# Refining a minibinder against UPF0235 protein JJ873_06270

The target is UPF0235 protein JJ873_06270, from Maricaulis sp.

Target sequence: MFETGSGQLDVRVRVTPKSAADSVEGLHVGADGKSALALRVRALPDKGKANKAVIALFADWARCAKRDIDVVRGATARIKTLRVSGSADQLTRIRQQLEALTHER

Starting minibinder sequence: SRVFQILYGIVDAVQEGNFDRALRLAERLLREIRREGYSYEVQRTARRLVYYLYLYVRRARRGASPVELEALENMAWNYISQAFYEAKKAQ

Here is the predicted structure of the unmutated complex.
């Protein structure tokens, strides 16, 4: 679901567009066994609008700045990778929030 | 426009798991894109969407694994998103 680098955290998300609300739905486990953070957004699957909505939703959920989040993979895909930049303490808190969504903890 | 109305329908069909309907709508989308004079780039995107939806339907009827079907669905989603982008840009 996520990978850690120096000063960054990459988060795999699965986006359901054209939904009734913007919401974080928890963990999605694909048929291949790979996990992703499940997000629903009102935005249509239009690349620009969907990515903006995804960034805004994740920023709100993770309590970080939108400008610190980039879509680094999957701009037109349902499966996207978000890169979150921040301090070590901030990224550790976000990682722990993501880990809390798994049953492995 | 009629192209965007069809695109909305495709999104609904895929999210409902109704890939037969999604395929029929994608075929209609391609005809409408040609009729309305969209660029070759947009037409190519629509043809690829039809291809992956057709492949999904065919492979599902033949009992393809969930992994294979999920990969095909993800490919179809890529071209749905690209079609929205390209059709909007052409407007």
């Amino acid at each position: 679901m996520f990978e850690t680098g120096s000063g960054q955290l990459d988060v795999r998300v699965r986006v359901t567009p054209k939904s009734a609300a913007d919401s974080v739905e928890g963990l999605h486990v694909g048929a291949d066994g790979k996990s992703a953070l499940a997000l629903r957004v009102r935005a249509l699957p239009d690349k620009g609008k969907a990515n903006k909505a995804v960034i805004a939703l994740f920023a709100d959920w993770a309590r970080c700045a939108k400008r610190d989040i980039d879509v680094v993979r999957g701009a037109t895909a349902r499966i996207k990778t978000l890169r979150v930049s921040g301090s070590a303490d901030q990224l550790t808190r976000i990682r722990q929030q993501l880990e809390a969504l798994t049953h492995e903890r | 426009s009629r192209v965007f109305q069809i695109l909305y329908g495709i999104v609904d069909a895929v999210q409902e798991g109704n890939f037969d309907r999604a395929l029929r709508l994608a075929e209609r989308l391609l005809r409408e894109i040609r009729r309305e004079g969209y660029s070759y780039e947009v037409q190519r995107t629509a043809r690829r969407l039809v291809y992956y939806l057709y492949l999904y339907v065919r492979r599902a009827r033949r009992g393809a694994s969930p992994v294979e079907l999920e990969a095909l669905e993800n490919m179809a989603w890529n071209y749905i998103s690209q079609a929205f982008y390209e059709a909007k840009k052409a407007q």

Every structure and every effect on binding described here comes from computation, not from an experiment.

## Step 1: E70K

E70, in the binder's fourth helix, rests against the target's G30 and A31 and hydrogen-bonds to the A31 backbone. It also sits near the target's D32, another negative charge.

The E70K variant's predicted grip on the target is far looser, so the starting design stays. No reliable bound arrangement emerges. Lysine might seem a natural partner for D32, but a positive charge may be unwelcome at this spot on a target face rich in lysine and arginine.

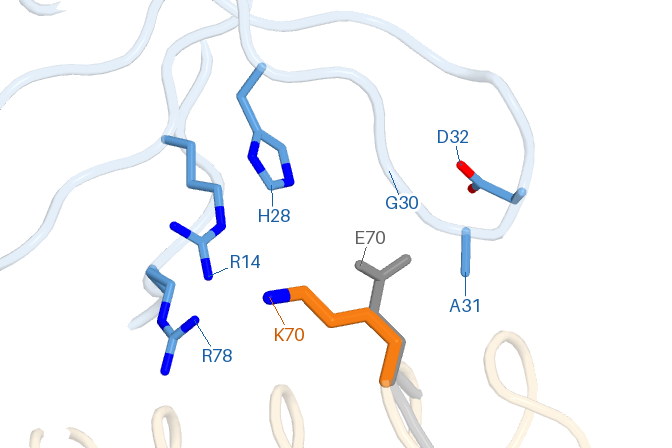
E70K laid onto the earlier design's pose, with the old side chain in gray, the new one in orange, and target residues R14, H28, G30, A31, D32 and R78 in blue. These views use one predicted model apiece and draw its polar contacts as dashes; only those that persist from model to model count as bonds in the text.

## Step 2: I80V

The binder's I80, also in helix 4, only grazes the target's P45. Introducing I80V leaves predicted affinity about the same, and isoleucine stays. Valine grazes P45 too, so the lost carbon probably contributes little. Elsewhere, the binder's E73 settles against the target's R78 without evident benefit.

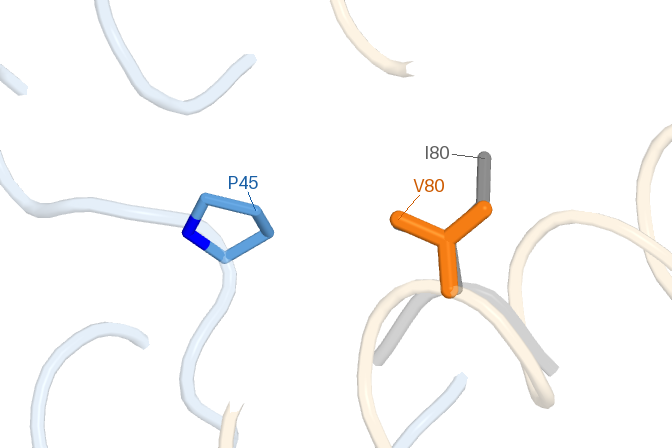
I80V beside the target's P45.

## Step 3: D20R

D20 lies in the binder's helix 2 and has no lasting contact with the target. The D20R variant is expected to associate about as readily as the best design so far, and is not kept. Arginine makes no steady contact either, which likely explains why reversing the charge matters so little.

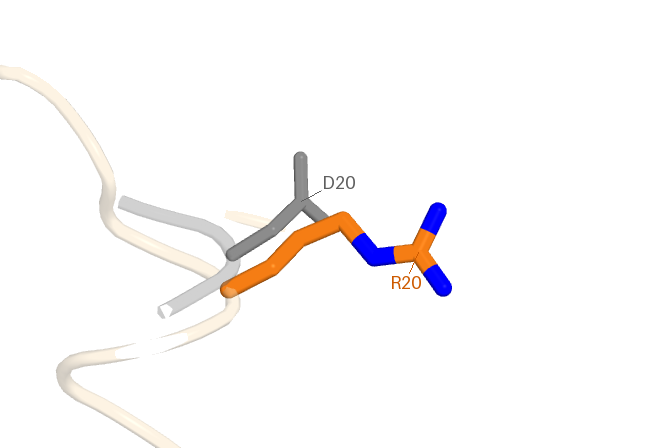
D20R, with no target residue close enough to be drawn.

## Step 4: N74A

The binder's N74, in helix 4, brushes the target's I79. With N74A, the modelled grip is looser than before, so asparagine stays. The variant cannot be placed on the target with confidence. Such a light contact hardly explains the loss, though the polar amide may matter in this part of the interface.

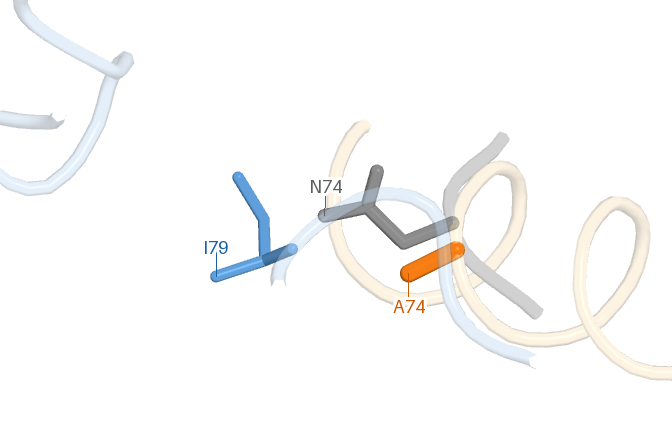
N74A near the target's I79.

## Step 5: E73D

E73, in the binder's helix 4, forms a salt bridge with the target's R78. Aspartate offers the same charge on a side chain one carbon shorter.

Introducing E73D increases predicted affinity, making this the best design so far. D73 keeps the salt bridge, and the neighbouring binder residue N74 gains a hydrogen bond to R78. The shorter acid may hold the arginine where both residues can reach it.

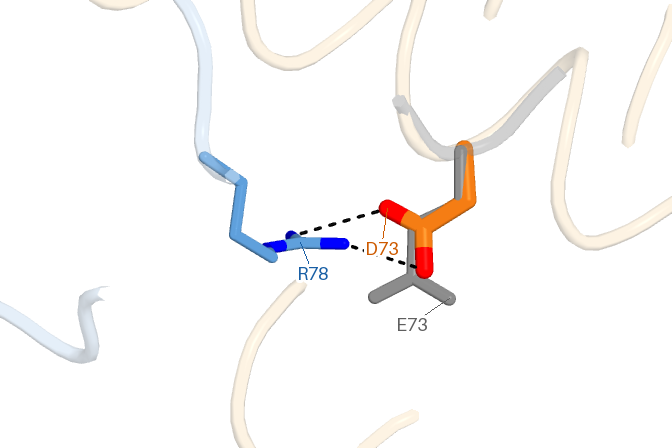
E73D beside the target's R78.

## Step 6: W77F

In the design carrying D73, W77 of helix 4 lies against the target's P17, P45, A77 and R78. The W77F variant is predicted to associate more readily, and the substitution is carried forward with E73D.

F77 gives up the contact with P45 but keeps the other three. Proline, alanine and the stem of arginine all offer surfaces that suit an aromatic ring, and a single ring probably fits among them more comfortably than tryptophan's fused pair.

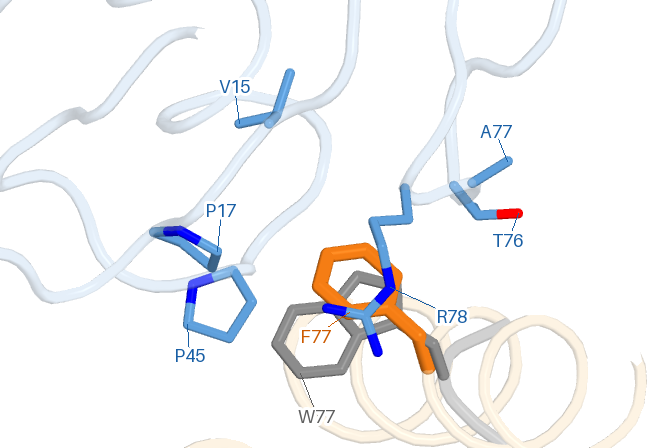
W77F among the target's V15, P17, P45, T76, A77 and R78.

## Step 7: F77L

The binder's F77 touches the target's P17, A77 and R78. Leucine is also hydrophobic, but branched where phenylalanine is flat.

The F77L variant's computed grip is far looser, and phenylalanine stays. There is no dependable bound structure to inspect, but the result suggests that being hydrophobic is not enough here. The broad face of a ring may be what this surface needs.

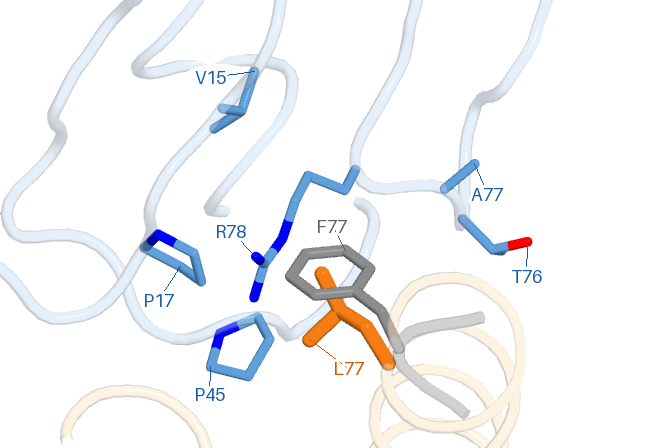
F77L with the target's V15, P17, P45, T76, A77 and R78.

## Step 8: E70Q

The binder's E70 still contacts the target's G30 and A31, close to the acidic D32. Glutamine has nearly the same shape without the charge.

Introducing E70Q lowers predicted affinity, so glutamate stays. Q70 keeps both contacts and the hydrogen bond to the A31 backbone, and the like-charge pairing with D32 is gone, so local contacts do not explain the loss. As with E70K, attraction between the acid and the target's wider positive surface may outweigh one unfavorable neighbour.

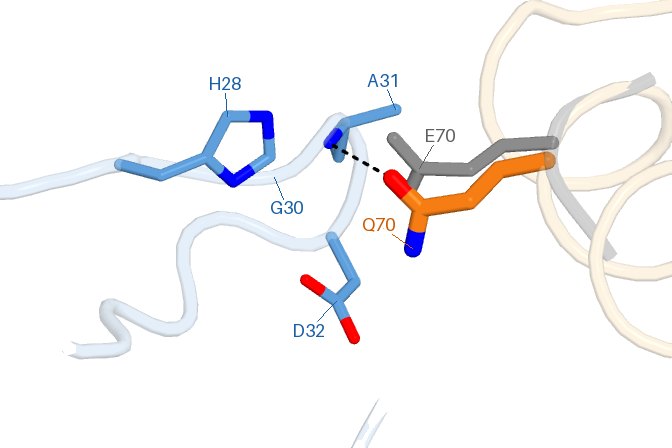
E70Q beside the target's H28, G30, A31 and D32.

## Step 9: D73Q

The binder's D73 pairs with the target's R78 in a salt bridge. The D73Q variant is expected to associate far less readily than the best design so far, and is dropped.

Its position on the target is uncertain. Glutamine is about as long as the original glutamate, which did form the bridge, so the missing negative charge is the likelier cause.

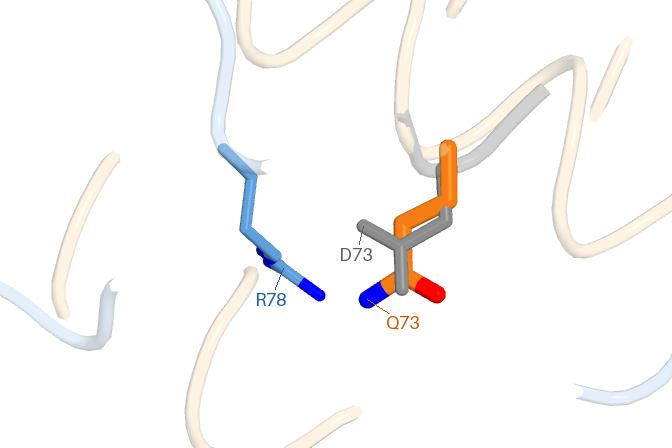
D73Q with the target's R78.

## Step 10: N74Q

The binder's N74 now hydrogen-bonds to the target's R78. Glutamine carries the same amide one carbon further out.

The N74Q variant's predicted hold is much looser, and asparagine remains. Q74 loses the hydrogen bond and only skims the target's I79. Since removing the amide and extending it both hurt, this position appears to need asparagine's particular reach.

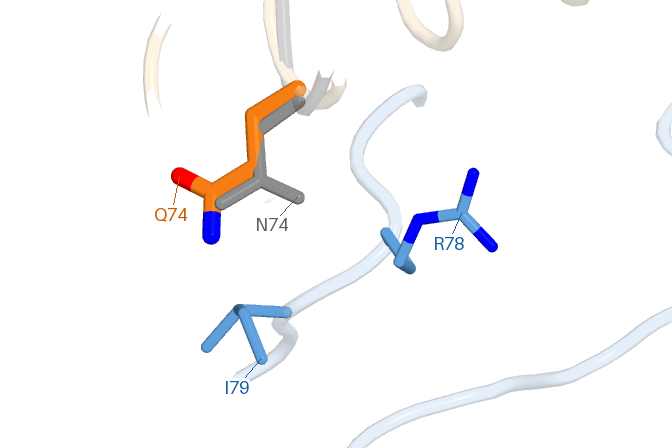
N74Q near the target's R78 and I79.

## Step 11: Y8W

Y8, in the binder's first helix, leans on the target's K18 and L44. Introducing Y8W sharply decreases computed affinity, so tyrosine stays.

W8 touches the same two residues, but the binder's F84 loses its own contact with L44. The larger ring may disturb the way helices 1 and 4 share that leucine. A substitution can keep its own contacts and still cost another residue one.

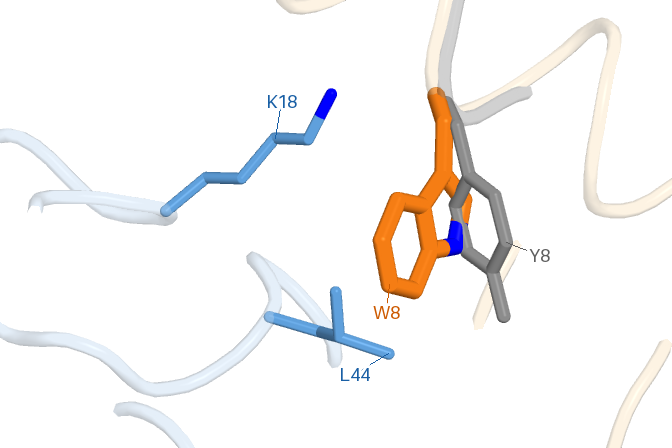
Y8W against the target's K18 and L44.

## Step 12: Q82Y

Q82, in the binder's helix 4, makes only glancing contact with the target's T76. The Q82Y variant is predicted to associate about as readily as the best design so far, and is not adopted.

Y82 does sit more fully against T76. That extra contact brings no clear gain, perhaps because it lies at the edge of the interface.

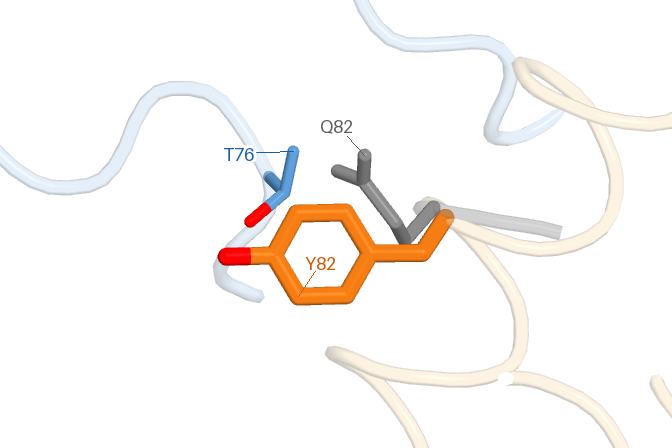
Q82Y beside the target's T76.

## Step 13: E70P

This substitution puts proline in place of the binder's E70, which lies along the target's G30 and A31 and hydrogen-bonds to the latter's backbone. The modelled grip becomes far looser, and glutamate is retained.

No trustworthy complex emerges. Proline lacks the negative charge, as lysine and glutamine do, and cannot make a side-chain hydrogen bond. Its rigid ring may also distort helix 4.

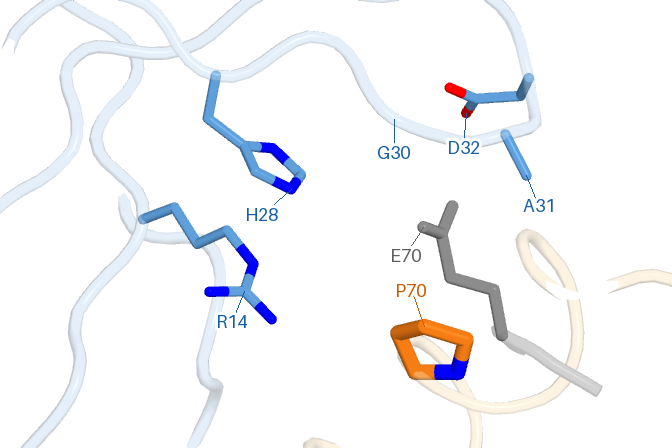
E70P laid onto the earlier design's pose, with the target's R14, H28, G30, A31 and D32.

## Step 14: Y8F

Y8F removes the hydroxyl from the binder ring that meets the target's K18 and L44. Introducing it leaves predicted affinity essentially unchanged, and tyrosine stays.

F8 keeps both contacts. Taken with Y8W, this suggests that the six-membered ring does the work, with little need for the hydroxyl and little room for a wider ring.

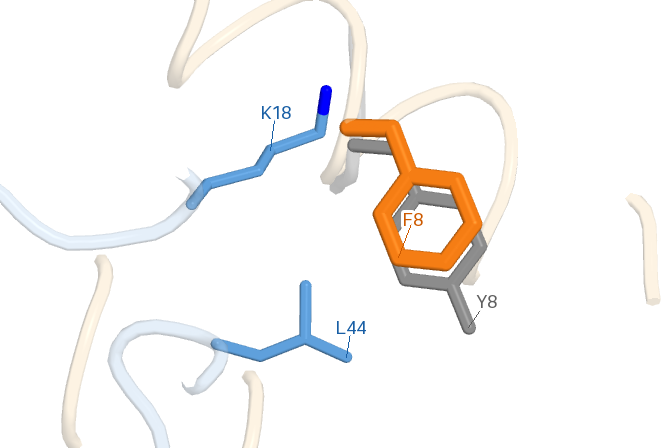
Y8F against the target's K18 and L44.

## Step 15: F77H

F77H places a smaller, more polar ring where the binder's phenylalanine meets the target's P17, A77 and R78. The variant is expected to associate far less readily, so phenylalanine remains.

H77 touches the same three residues, so the list of partners cannot explain the drop. Histidine probably covers the nonpolar surface less well, and its nitrogens are costly to remove from water.

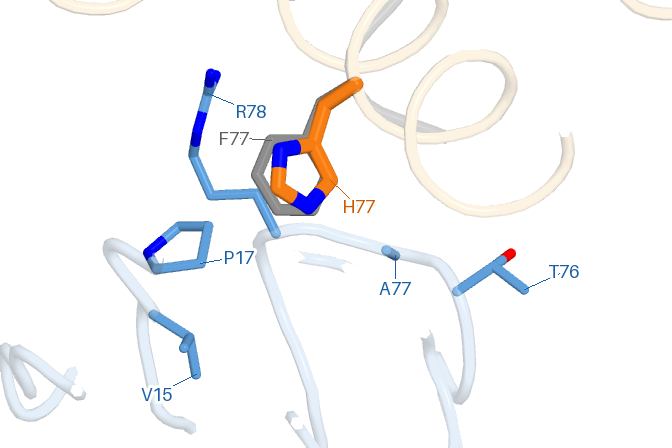
F77H among the target's V15, P17, T76, A77 and R78.

## Step 16: F77Y

F77Y adds a hydroxyl to that same binder ring, which rests on the target's P17, A77 and R78. The predicted grip is neither appreciably tighter nor looser, and the design keeps phenylalanine.

Y77 preserves those contacts and also reaches the target's T76. Of the residues tried here, the two with a lone six-membered ring fare best, which points to ring size and shape as the deciding features.

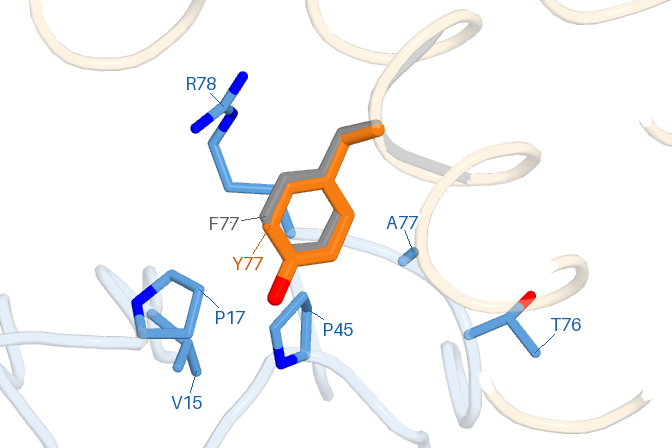
F77Y among the target's V15, P17, P45, T76, A77 and R78.

## Step 17: K88R

K88, near the end of the binder's helix 4, forms a salt bridge with the target's D46 and sits close to the target's similarly charged K49. Introducing K88R increases predicted affinity, and the substitution is kept.

R88 retains the bridge and now lies against K49, despite their shared charge. Elsewhere, the binder's F77 gains contact with the target's T76, and the binder's S81 adds a hydrogen bond to the backbone of the target's K47. Arginine's longer reach and flat charged tip may help the helix settle more snugly.

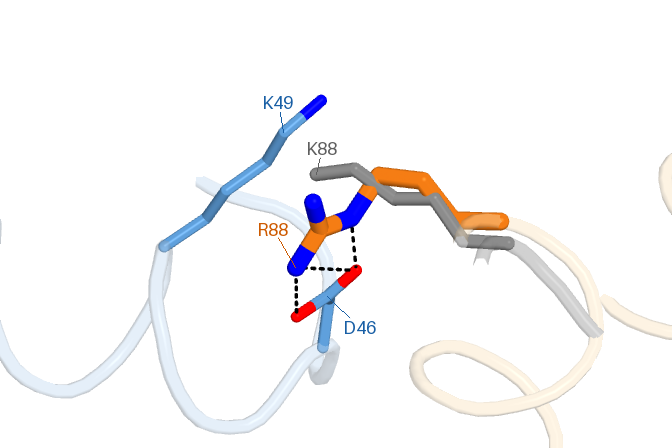
K88R beside the target's D46 and K49.

## The final design

The best design overall carries E73D+W77F+K88R. It is predicted to bind far better than the starting design, and its interface is modelled with confidence.

Final sequence: SRVFQILYGIVDAVQEGNFDRALRLAERLLREIRREGYSYEVQRTARRLVYYLYLYVRRARRGASPVELEALDNMAFNYISQAFYEARKAQ

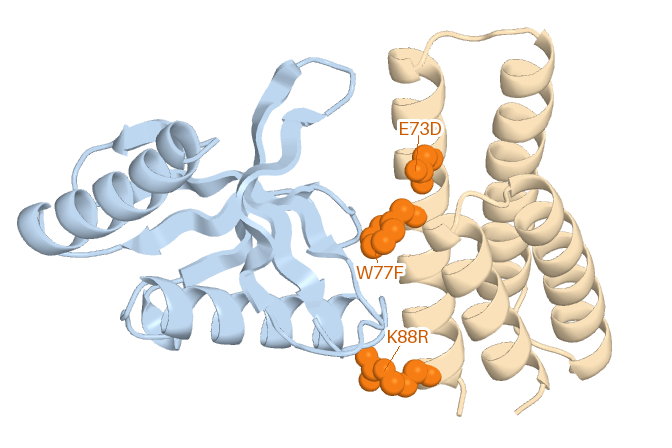
The whole final complex, with the target in pale blue, the binder in pale orange, and the side chains changed by E73D+W77F+K88R as orange spheres.

## What this target wants from a binder

The predictions favor an interface carried by binder helix 4, with support from helix 1. Around the target's R78, they favor aspartate at binder position 73 for the salt bridge, asparagine at 74 for the hydrogen bond, and phenylalanine or tyrosine at 77, whose ring also covers the target's P17 and A77.

On either side of that cluster, charged residues do best: glutamate at binder position 70, against the target's G30 and A31, and arginine at 88, paired with the target's D46. Both sit near a like charge, so that alone is no reason to replace a residue. In helix 1, position 8 suits tyrosine or phenylalanine against the target's K18 and L44.

Other modelled contacts are untested by substitution. The binder's V11 and D12 meet the target's K18, its Q15 and S81 hydrogen-bond to the target backbone, and its V67 touches the target's A31. The binder's F84 and Y85 cover the target's stretch from L44 to K47.

The predictions argue against losing the acid at binder position 70 or 73, shortening or lengthening N74, putting leucine or histidine at 77, and using tryptophan at 8 or 77. The substitutions tried at 20, 80 and 82, which start with little or no target contact, make little predicted difference. All three predicted gains come from keeping a contact residue's chemical class while adjusting its size and reach.